# Substitutions in an antibody Fv against a peptidoglycan ligase

The surface this antibody covers is a patch of helices and adjoining loops, where a tyrosine and two prolines lie among lysines and glutamates. It belongs to UDP-N-acetylmuramoyl-L-alanyl-D-glutamate--2,6-diaminopimelate ligase from a bioreactor metagenome. All structures and binding effects here are computed, and none is measured.

Target sequence, possibly a single domain: MLKAKPMVVIDGAHNIDGIKSLKNSISTYFKYNKFILIMGILSDKQVDDMVKVITPEASNIITVTPPSYRAENSSGLVEIIKKYNPNCEAIENYKEAYGKALSYANENDLILICGSLYMVGEMRKVVRNQ

Starting Fv: VH: EVQLQESGPSLVKPSQTLSLTCSVTGDSVTDVVWSWIRKFPGNKLEYMGYITPKGKTQYHPSLKSRISITRDTSKNQYYLQLNSVTTEDTATYYCARAVIDYWGQGTSVTVSS VL: DIVLTQSPATLSVTPGDSVSLSCRASQSVNKQVHWYQQKSHESPRLLIKYATKRASGIPSRFSGSGSGTDFTLSINSVETEDFGMYFCQQTYTALITFGGGTKLEIK

A model of the two together, with the target as the first chain:
Amino acid sequence: MLKAKPMVVIDGAHNIDGIKSLKNSISTYFKYNKFILIMGILSDKQVDDMVKVITPEASNIITVTPPSYRAENSSGLVEIIKKYNPNCEAIENYKEAYGKALSYANENDLILICGSLYMVGEMRKVVRNQ
Amino acid sequence: EVQLQESGPSLVKPSQTLSLTCSVTGDSVTDVVWSWIRKFPGNKLEYMGYITPKGKTQYHPSLKSRISITRDTSKNQYYLQLNSVTTEDTATYYCARAVIDYWGQGTSVTVSS
Amino acid sequence: DIVLTQSPATLSVTPGDSVSLSCRASQSVNKQVHWYQQKSHESPRLLIKYATKRASGIPSRFSGSGSGTDFTLSINSVETEDFGMYFCQQTYTALITFGGGTKLEIK
Repeated sequence: MLKAKPMVVIDGAHNIDGIKSLKNSISTYFKYNKFILIMGILSDKQVDDMVKVITPEASNIITVTPPSYRAENSSGLVEIIKKYNPNCEAIENYKEAYGKALSYANENDLILICGSLYMVGEMRKVVRNQ
Repeated sequence: EVQLQESGPSLVKPSQTLSLTCSVTGDSVTDVVWSWIRKFPGNKLEYMGYITPKGKTQYHPSLKSRISITRDTSKNQYYLQLNSVTTEDTATYYCARAVIDYWGQGTSVTVSS
Repeated sequence: DIVLTQSPATLSVTPGDSVSLSCRASQSVNKQVHWYQQKSHESPRLLIKYATKRASGIPSRFSGSGSGTDFTLSINSVETEDFGMYFCQQTYTALITFGGGTKLEIK
């Protein structure tokens, strides 16, 4: 919840339960036209389940690679997500990823950033320095 | 094993509506994205659109005013409807899983008076 | 629209030859290019996904390379069952597009 127009929400959700809670929270507490997702995630067996929950309703999805040796590569995450939402692209540079998300968003839209605590920390800096 | 089978008319008159069915076995029409593609005479492929697990659709912009993709989860089928066809819609129509890892067998449709 | 230009349009070869098929994108599509084979009277089948990854069950004589705008499908020692049409596809944008195809035929 770092910006009002467009609304930018950064959340540390990084497992299936966190992702389910996040999805419910954005639909309950936020009014928006469409949402754009920036997602970076650690590699584990929950990746497919998490993307199945959060990605189908996004208008656009941008994948990033968290700064962790256990990270799911942004291109590999695209491959998983495209089974559920073909509007997905990989952008490794966090500033460019945020800039691309802004280009998709109108003032009544939501930009949601989630999937890894490592990535969330870096993206918080990017959003504040825009 | 995932199998996709297209069915529908092989001949449609201009200005009519083309309606095709894709019957899916070995997977669910609600688990992943499902697509329609067509191949024109001369081997040109066009991606027509898709339906998502949540039932949202995305269409090729040139078709957006005439195309509808729907599904019936109880029959495990999804459908293509193309309104106001012309002879330029003559093609082989394929259903497909995702974007794309499995193709249907294809059904040839001729639009002619 | 992202236009994919395949070349050559037709490639005539003898079994045992090694060949390369080109796909050029009108703008960068990163590695989101896929290759399909379609033999006469058959449905297309996926050969290579994401520029370089062989699909399940695809013989090792097929390989893909490239990133950005220039992509290549290579077939090492063409076999008689390899003749047919080859298409590239990009999925980088929401408007998914295909190349015009390359026909691989026996010399």

Binder residues carry H: or L: for the heavy or light chain, and target residues have no prefix. Numbering is sequential along each chain, not by an antibody scheme. Each mutant is made from, and compared with, the parent sequence, meaning the best design so far.

At the start, the heavy chain covers Lys83, Tyr84 and Pro86 and forms a salt bridge with Lys52, while the light chain meets Glu79 and Lys82.

## 1. H:Pro53Ile

Should H:Pro53Ile be adopted, the target is predicted to be held more tightly. In CDR-H2, the proline rests against Tyr84 alone, whereas isoleucine also reaches Lys52 and Pro56. The larger branched side chain probably covers more of the nonpolar surface offered by the two rings and the lysine's hydrocarbon stem. This mutant becomes the parent sequence.

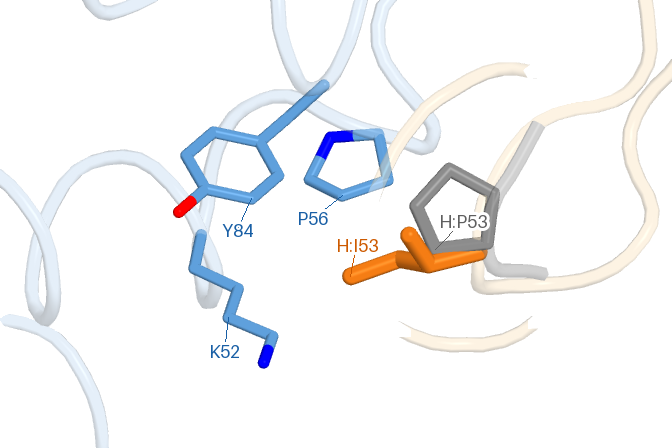
H:Pro53Ile, with the old side chain in gray, the new one in orange, and target Lys52, Pro56 and Tyr84 in blue. These views use one predicted model apiece and draw its polar contacts as dashes; the text goes by what most predictions agree on, which may be fewer bonds.

## 2. H:Asp31Asn and H:Thr52Asn

The binder is changed by H:Asp31Asn and H:Thr52Asn, and predicted binding is enhanced. In CDR-H1, H:Asn31 gives up the salt bridge to Lys52 and only grazes that residue and Tyr84. In CDR-H2, H:Asn52 replaces threonine's marginal contacts with a hydrogen bond to the Pro56 backbone, while H:Gln58 gains one to Asn87. These bonds may outweigh the lost charge pair. Both substitutions are carried forward.

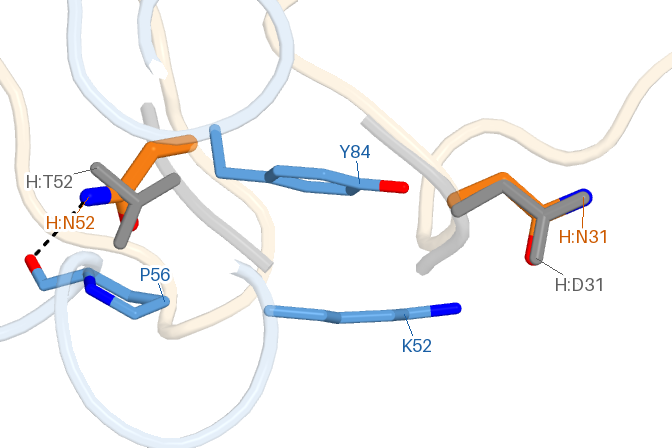
H:Asp31Asn and H:Thr52Asn beside target Lys52, Pro56 and Tyr84.

## 3. H:Tyr50Asn and H:Ile53Thr

The H:Tyr50Asn and H:Ile53Thr changes seem to hurt modelled binding. H:Asn50 in CDR-H2 still lies against Pro86, but H:Thr53 loses Lys52 and scarcely reaches Pro56 and Tyr84. The H:Gln58 bond to Asn87 also disappears. Losing the isoleucine's nonpolar coverage is a plausible cause, though the tyrosine replacement may contribute.

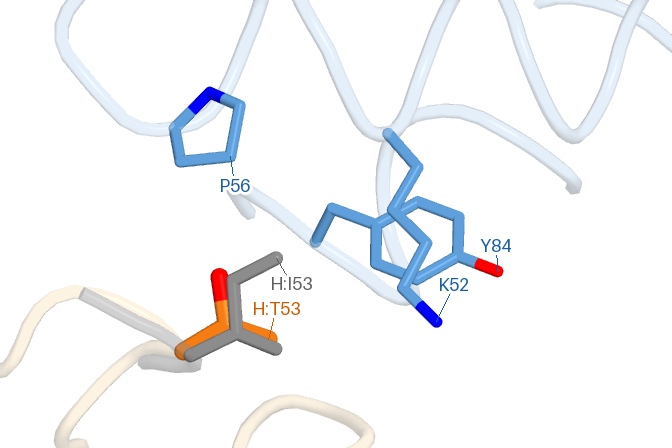
H:Ile53Thr with target Lys52, Pro56 and Tyr84.

## 4. H:Tyr50Gly and L:Tyr50His

Status of H:Tyr50Gly with L:Tyr50His: predicted affinity greatly diminished versus the parent sequence. In the parent, H:Tyr50 leans on Pro86, and L:Tyr50 in CDR-L2 on Glu79. The mutant cannot be placed reliably on the target, so its contacts are unknown. Shrinking aromatic side chains on both chains may remove too much support.

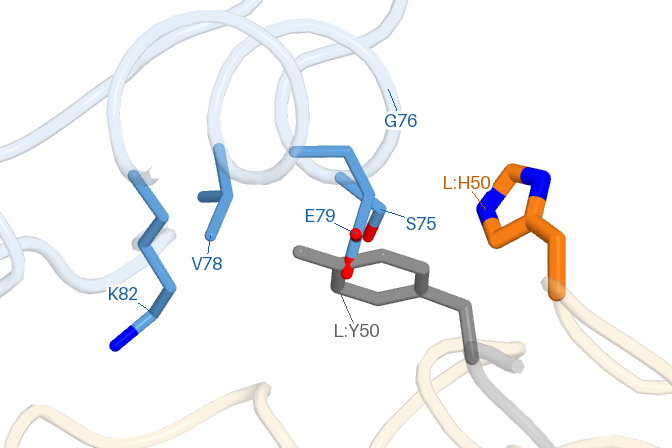
L:Tyr50His near target Val78, Glu79 and Lys82.

## 5. H:Val99Leu and L:Lys53Phe

With H:Val99Leu and L:Lys53Phe, the target is expected to be held far more weakly. Leucine in CDR-H3 keeps valine's contacts with Lys82 and Pro86. Phenylalanine in CDR-L2 forfeits the salt bridge to Glu79 and finds no lasting partner, and framework L:Lys49 loses its packing against that glutamate. The missing charge pair is the likelier cause, although it is not tested alone.

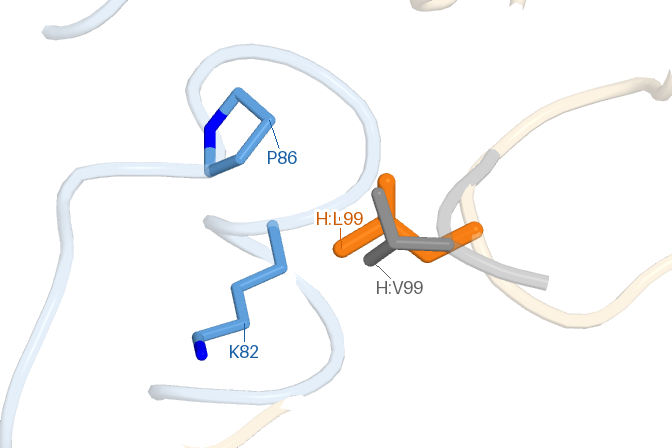
H:Val99Leu beside target Lys82 and Pro86.

## 6. H:Val32Tyr and L:Asn30Leu

The binder receives H:Val32Tyr and L:Asn30Leu. What follows for computed binding is severe impairment. H:Tyr32 in CDR-H1 contacts Lys83 as valine does. In CDR-L1, leucine trades a hydrogen bond to the Ala90 backbone for simple contact. Hydrogen bonds from H:Lys56 to the Ala58 backbone and from H:Gln58 to Asn87 also vanish, suggesting that the pair disturbs how the Fv sits.

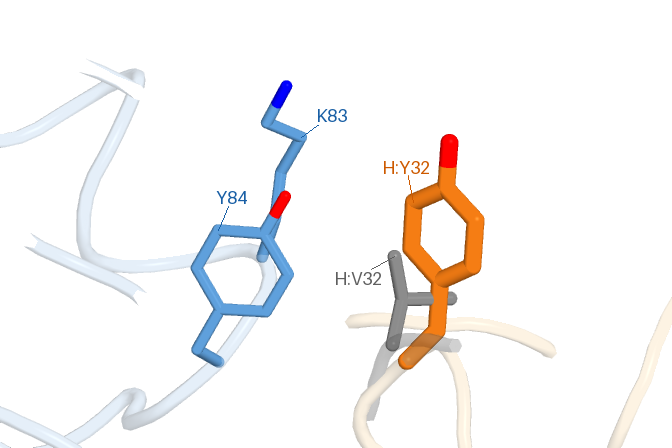
H:Val32Tyr with target Lys83 and Tyr84.

## 7. H:Tyr50Arg and H:Val99Phe

Together, H:Tyr50Arg and H:Val99Phe appear to hurt predicted binding badly. Both new side chains touch Pro86, but H:Phe99 lacks valine's contact with Lys82, and H:Val33 no longer nestles against Lys83 and Pro86. New light-chain hydrogen bonds to Glu89 and the Cys88 backbone do not compensate. Crowding around Pro86 may displace CDR-H1.

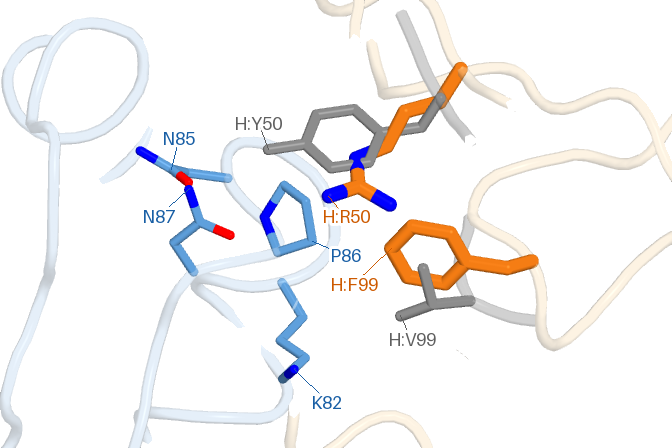
H:Val99Phe and H:Tyr50Arg near target Lys82, Asn85, Pro86 and Asn87.

## 8. H:Val32Ala and H:Lys54Arg

Status of H:Val32Ala with H:Lys54Arg: computed affinity far below that of the parent sequence. Alanine nearly loses touch with Lys83. Arginine in CDR-H2 keeps the contacts with Pro56 and Glu57 and adds a salt bridge to Glu57, but remains near the like charge of Lys23. H:Lys56 loses its bond to Ala58. Reduced packing at H:Ala32 may cost more than the salt bridge returns.

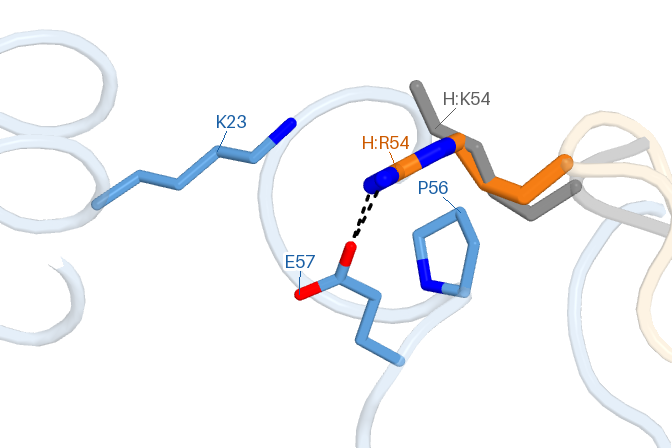
H:Lys54Arg beside target Lys23, Pro56 and Glu57.

## 9. H:Val33Ile and L:Gln32Glu

Should H:Val33Ile and L:Gln32Glu be adopted, a tighter hold on the target is predicted. H:Ile33 in CDR-H1 preserves the backbone-to-backbone hydrogen bond with Lys83 and the packing against Lys83, Tyr84 and Pro86. In CDR-L1, glutamate turns a hydrogen bond with Lys82 into a salt bridge.

Elsewhere, H:Tyr50 gains a hydrogen bond to Asn87, L:Tyr92 gains a backbone hydrogen bond to Lys82, and L:Ala94 meets Pro86, while H:Val99 and L:Lys49 lose packing contacts. Charge pairing and a fuller nonpolar fit could both contribute. This mutant becomes the parent sequence.

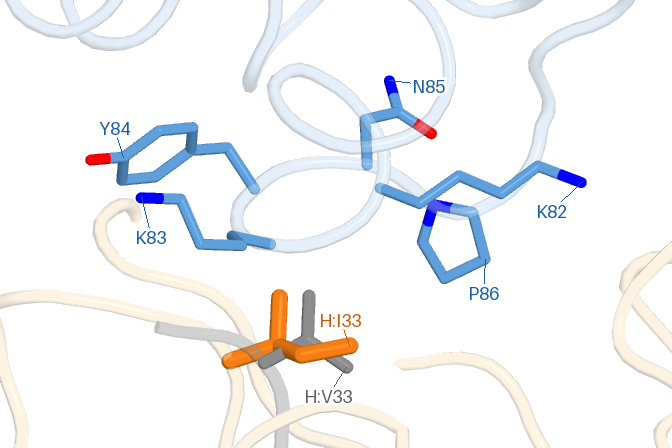
H:Val33Ile with the target stretch from Lys82 to Pro86.

## 10. H:Asn31Asp and H:Asn52Thr

The binder is changed by H:Asn31Asp and H:Asn52Thr, and modelled binding is impaired. Both restore starting residues. H:Asn31, which hydrogen-bonds to Lys52 in the current parent, gives way to a salt-bridging aspartate. H:Thr52 loses the bond to the Pro56 backbone, and H:Lys54 slips off Pro56. As in mutant 2, the asparagine pair is preferred, perhaps because an exposed salt bridge adds little in water.

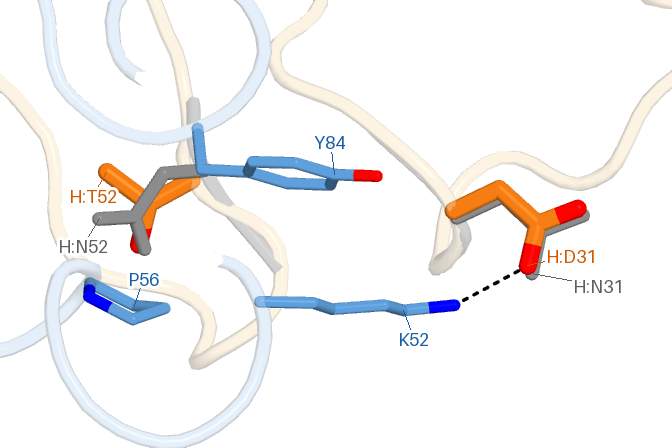
H:Asn31Asp and H:Asn52Thr near target Lys52, Pro56 and Tyr84.

## 11. H:Asn31Phe and H:Tyr50Thr

The H:Asn31Phe and H:Tyr50Thr changes seem to weaken predicted binding. Phenylalanine cannot keep the hydrogen bond to Lys52 and merely brushes the surface. Threonine falls short of Pro86 and Asn87, and H:Ile33 also loses Pro86. Each substitution removes an interaction, so either could be responsible.

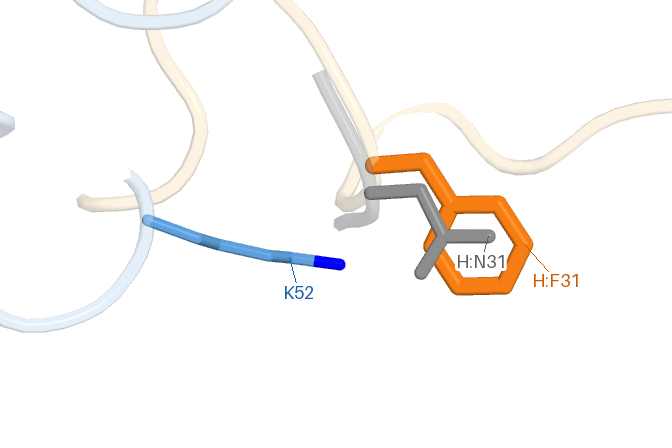
H:Asn31Phe beside target Lys52.

## 12. H:Tyr50Ile and L:Lys53Arg

Status of H:Tyr50Ile with L:Lys53Arg: predicted affinity roughly retained. Arginine maintains the salt bridge to Glu79. H:Ile50 drops the Asn87 hydrogen bond and only skims Pro86, which H:Ile33 also leaves. The contacts do not explain why these losses are tolerated. The parent sequence stays unchanged.

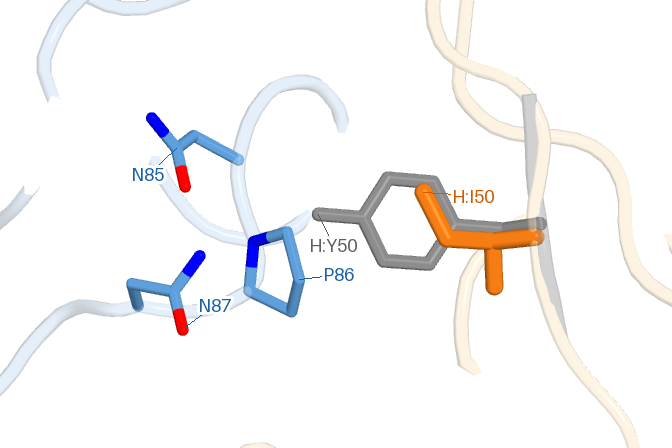
H:Tyr50Ile with target Asn85, Pro86 and Asn87.

## 13. H:Tyr50Asp

Should H:Tyr50Asp be adopted, the target is expected to be held more weakly. Aspartate hardly reaches Pro86, and neither it nor H:Gln58 bonds to Asn87. L:Ala94 loses Pro86, and new contacts from other residues to Tyr84, Asn85 and Pro86 do not make up the difference. Since isoleucine is tolerated in mutant 12, albeit with a second substitution, the penalty may partly reflect placing a charge beside the nonpolar proline.

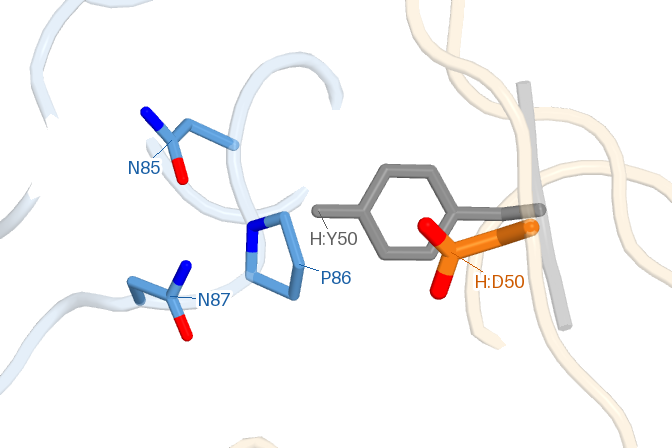
H:Tyr50Asp with target Asn85, Pro86 and Asn87.

## 14. H:Gln58Thr

The binder is changed by H:Gln58Thr, with essentially no net effect on computed binding. The shorter CDR-H2 side chain loses its hydrogen bond to Asn87, as does H:Tyr50. The H:Lys54 contact with Pro56 and the L:Tyr92 bond to Lys82 also go. The bonds to Asn87 therefore appear to contribute little, perhaps because water replaces them easily. The substitution is not kept.

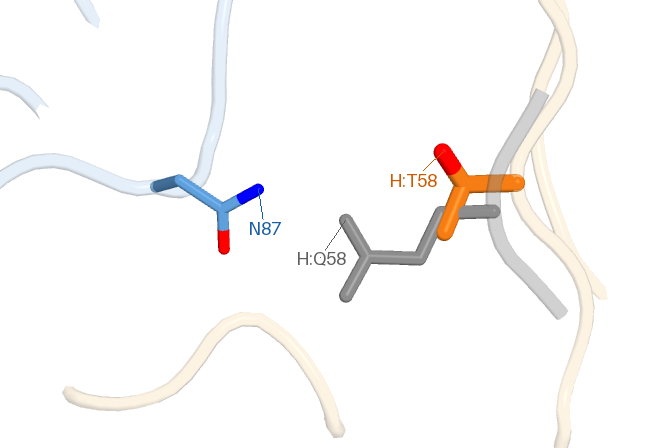
H:Gln58Thr beside target Asn87.

## 15. H:Val32Ile and H:Lys54Arg

The H:Val32Ile and H:Lys54Arg changes seem to leave predicted binding about the same. Isoleucine keeps Lys83 but loses Tyr84, and H:Asn31 loses its bond to Lys52. Arginine, still near Lys23, adds a salt bridge to Glu57 and a hydrogen bond to the Val53 backbone. Gains and losses may cancel, and the tolerance of arginine here points toward alanine as the liability in mutant 8. Neither substitution is kept.

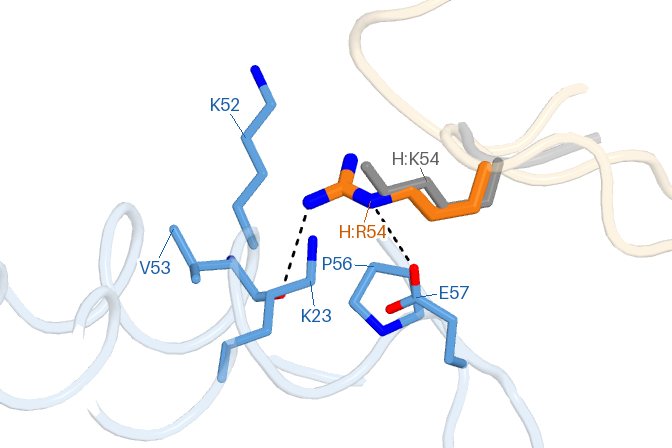
H:Lys54Arg among target Lys23, Lys52, Val53, Pro56 and Glu57.

## The final design

Mutant 9 is the best overall. It carries H:Asp31Asn, H:Val33Ile, H:Thr52Asn, H:Pro53Ile and L:Gln32Glu, has a confidently modelled interface, and is predicted to bind far better than the starting Fv.

Final sequence: VH: EVQLQESGPSLVKPSQTLSLTCSVTGDSVTNVIWSWIRKFPGNKLEYMGYINIKGKTQYHPSLKSRISITRDTSKNQYYLQLNSVTTEDTATYYCARAVIDYWGQGTSVTVSS VL: DIVLTQSPATLSVTPGDSVSLSCRASQSVNKEVHWYQQKSHESPRLLIKYATKRASGIPSRFSGSGSGTDFTLSINSVETEDFGMYFCQQTYTALITFGGGTKLEIK

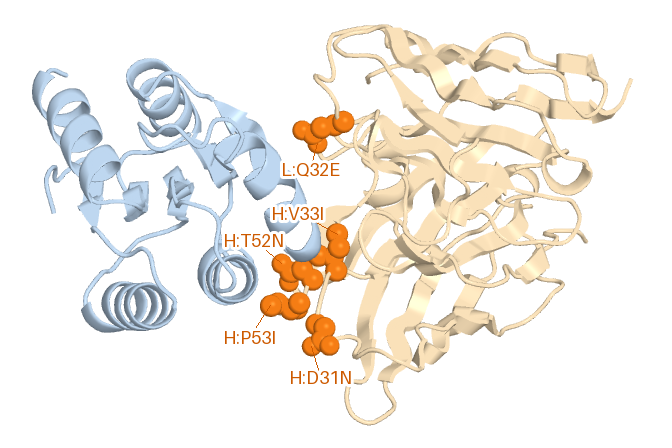
The final complex, with the target in pale blue, the binder in pale orange, and side chains that differ from the start as orange spheres.

## What this target wants from a binder

The predictions favor branched nonpolar side chains over Pro56, Lys83, Tyr84 and Pro86. H:Ile53 has the clearest support, since its gain is seen alone. H:Val32 and H:Ile33 extend this coverage, with the latter's backbone bonded to Lys83. Beside them, H:Asn31 and H:Asn52 are favored as a pair, hydrogen-bonding to Lys52 and the Pro56 backbone.

On the light chain, the predictions favor complementary charges: L:Glu32 opposite Lys82, tested only alongside H:Ile33, and L:Lys49 and L:Lys53 opposite Glu79, where L:Tyr50 also rests. No mutant replacing H:Tyr50 improves on its parent, although isoleucine there is tolerated together with L:Arg53. The bonds to Asn87 look dispensable.

The predictions argue against aspartate in place of H:Tyr50. With less certainty, because these substitutions come in pairs, they also disfavor glycine or the other polar replacements tried there, alanine or tyrosine for H:Val32, threonine for H:Ile53, larger residues for H:Val99, nonpolar replacements for H:Asn31 or L:Asn30, and removal of the positive charge at L:Lys53.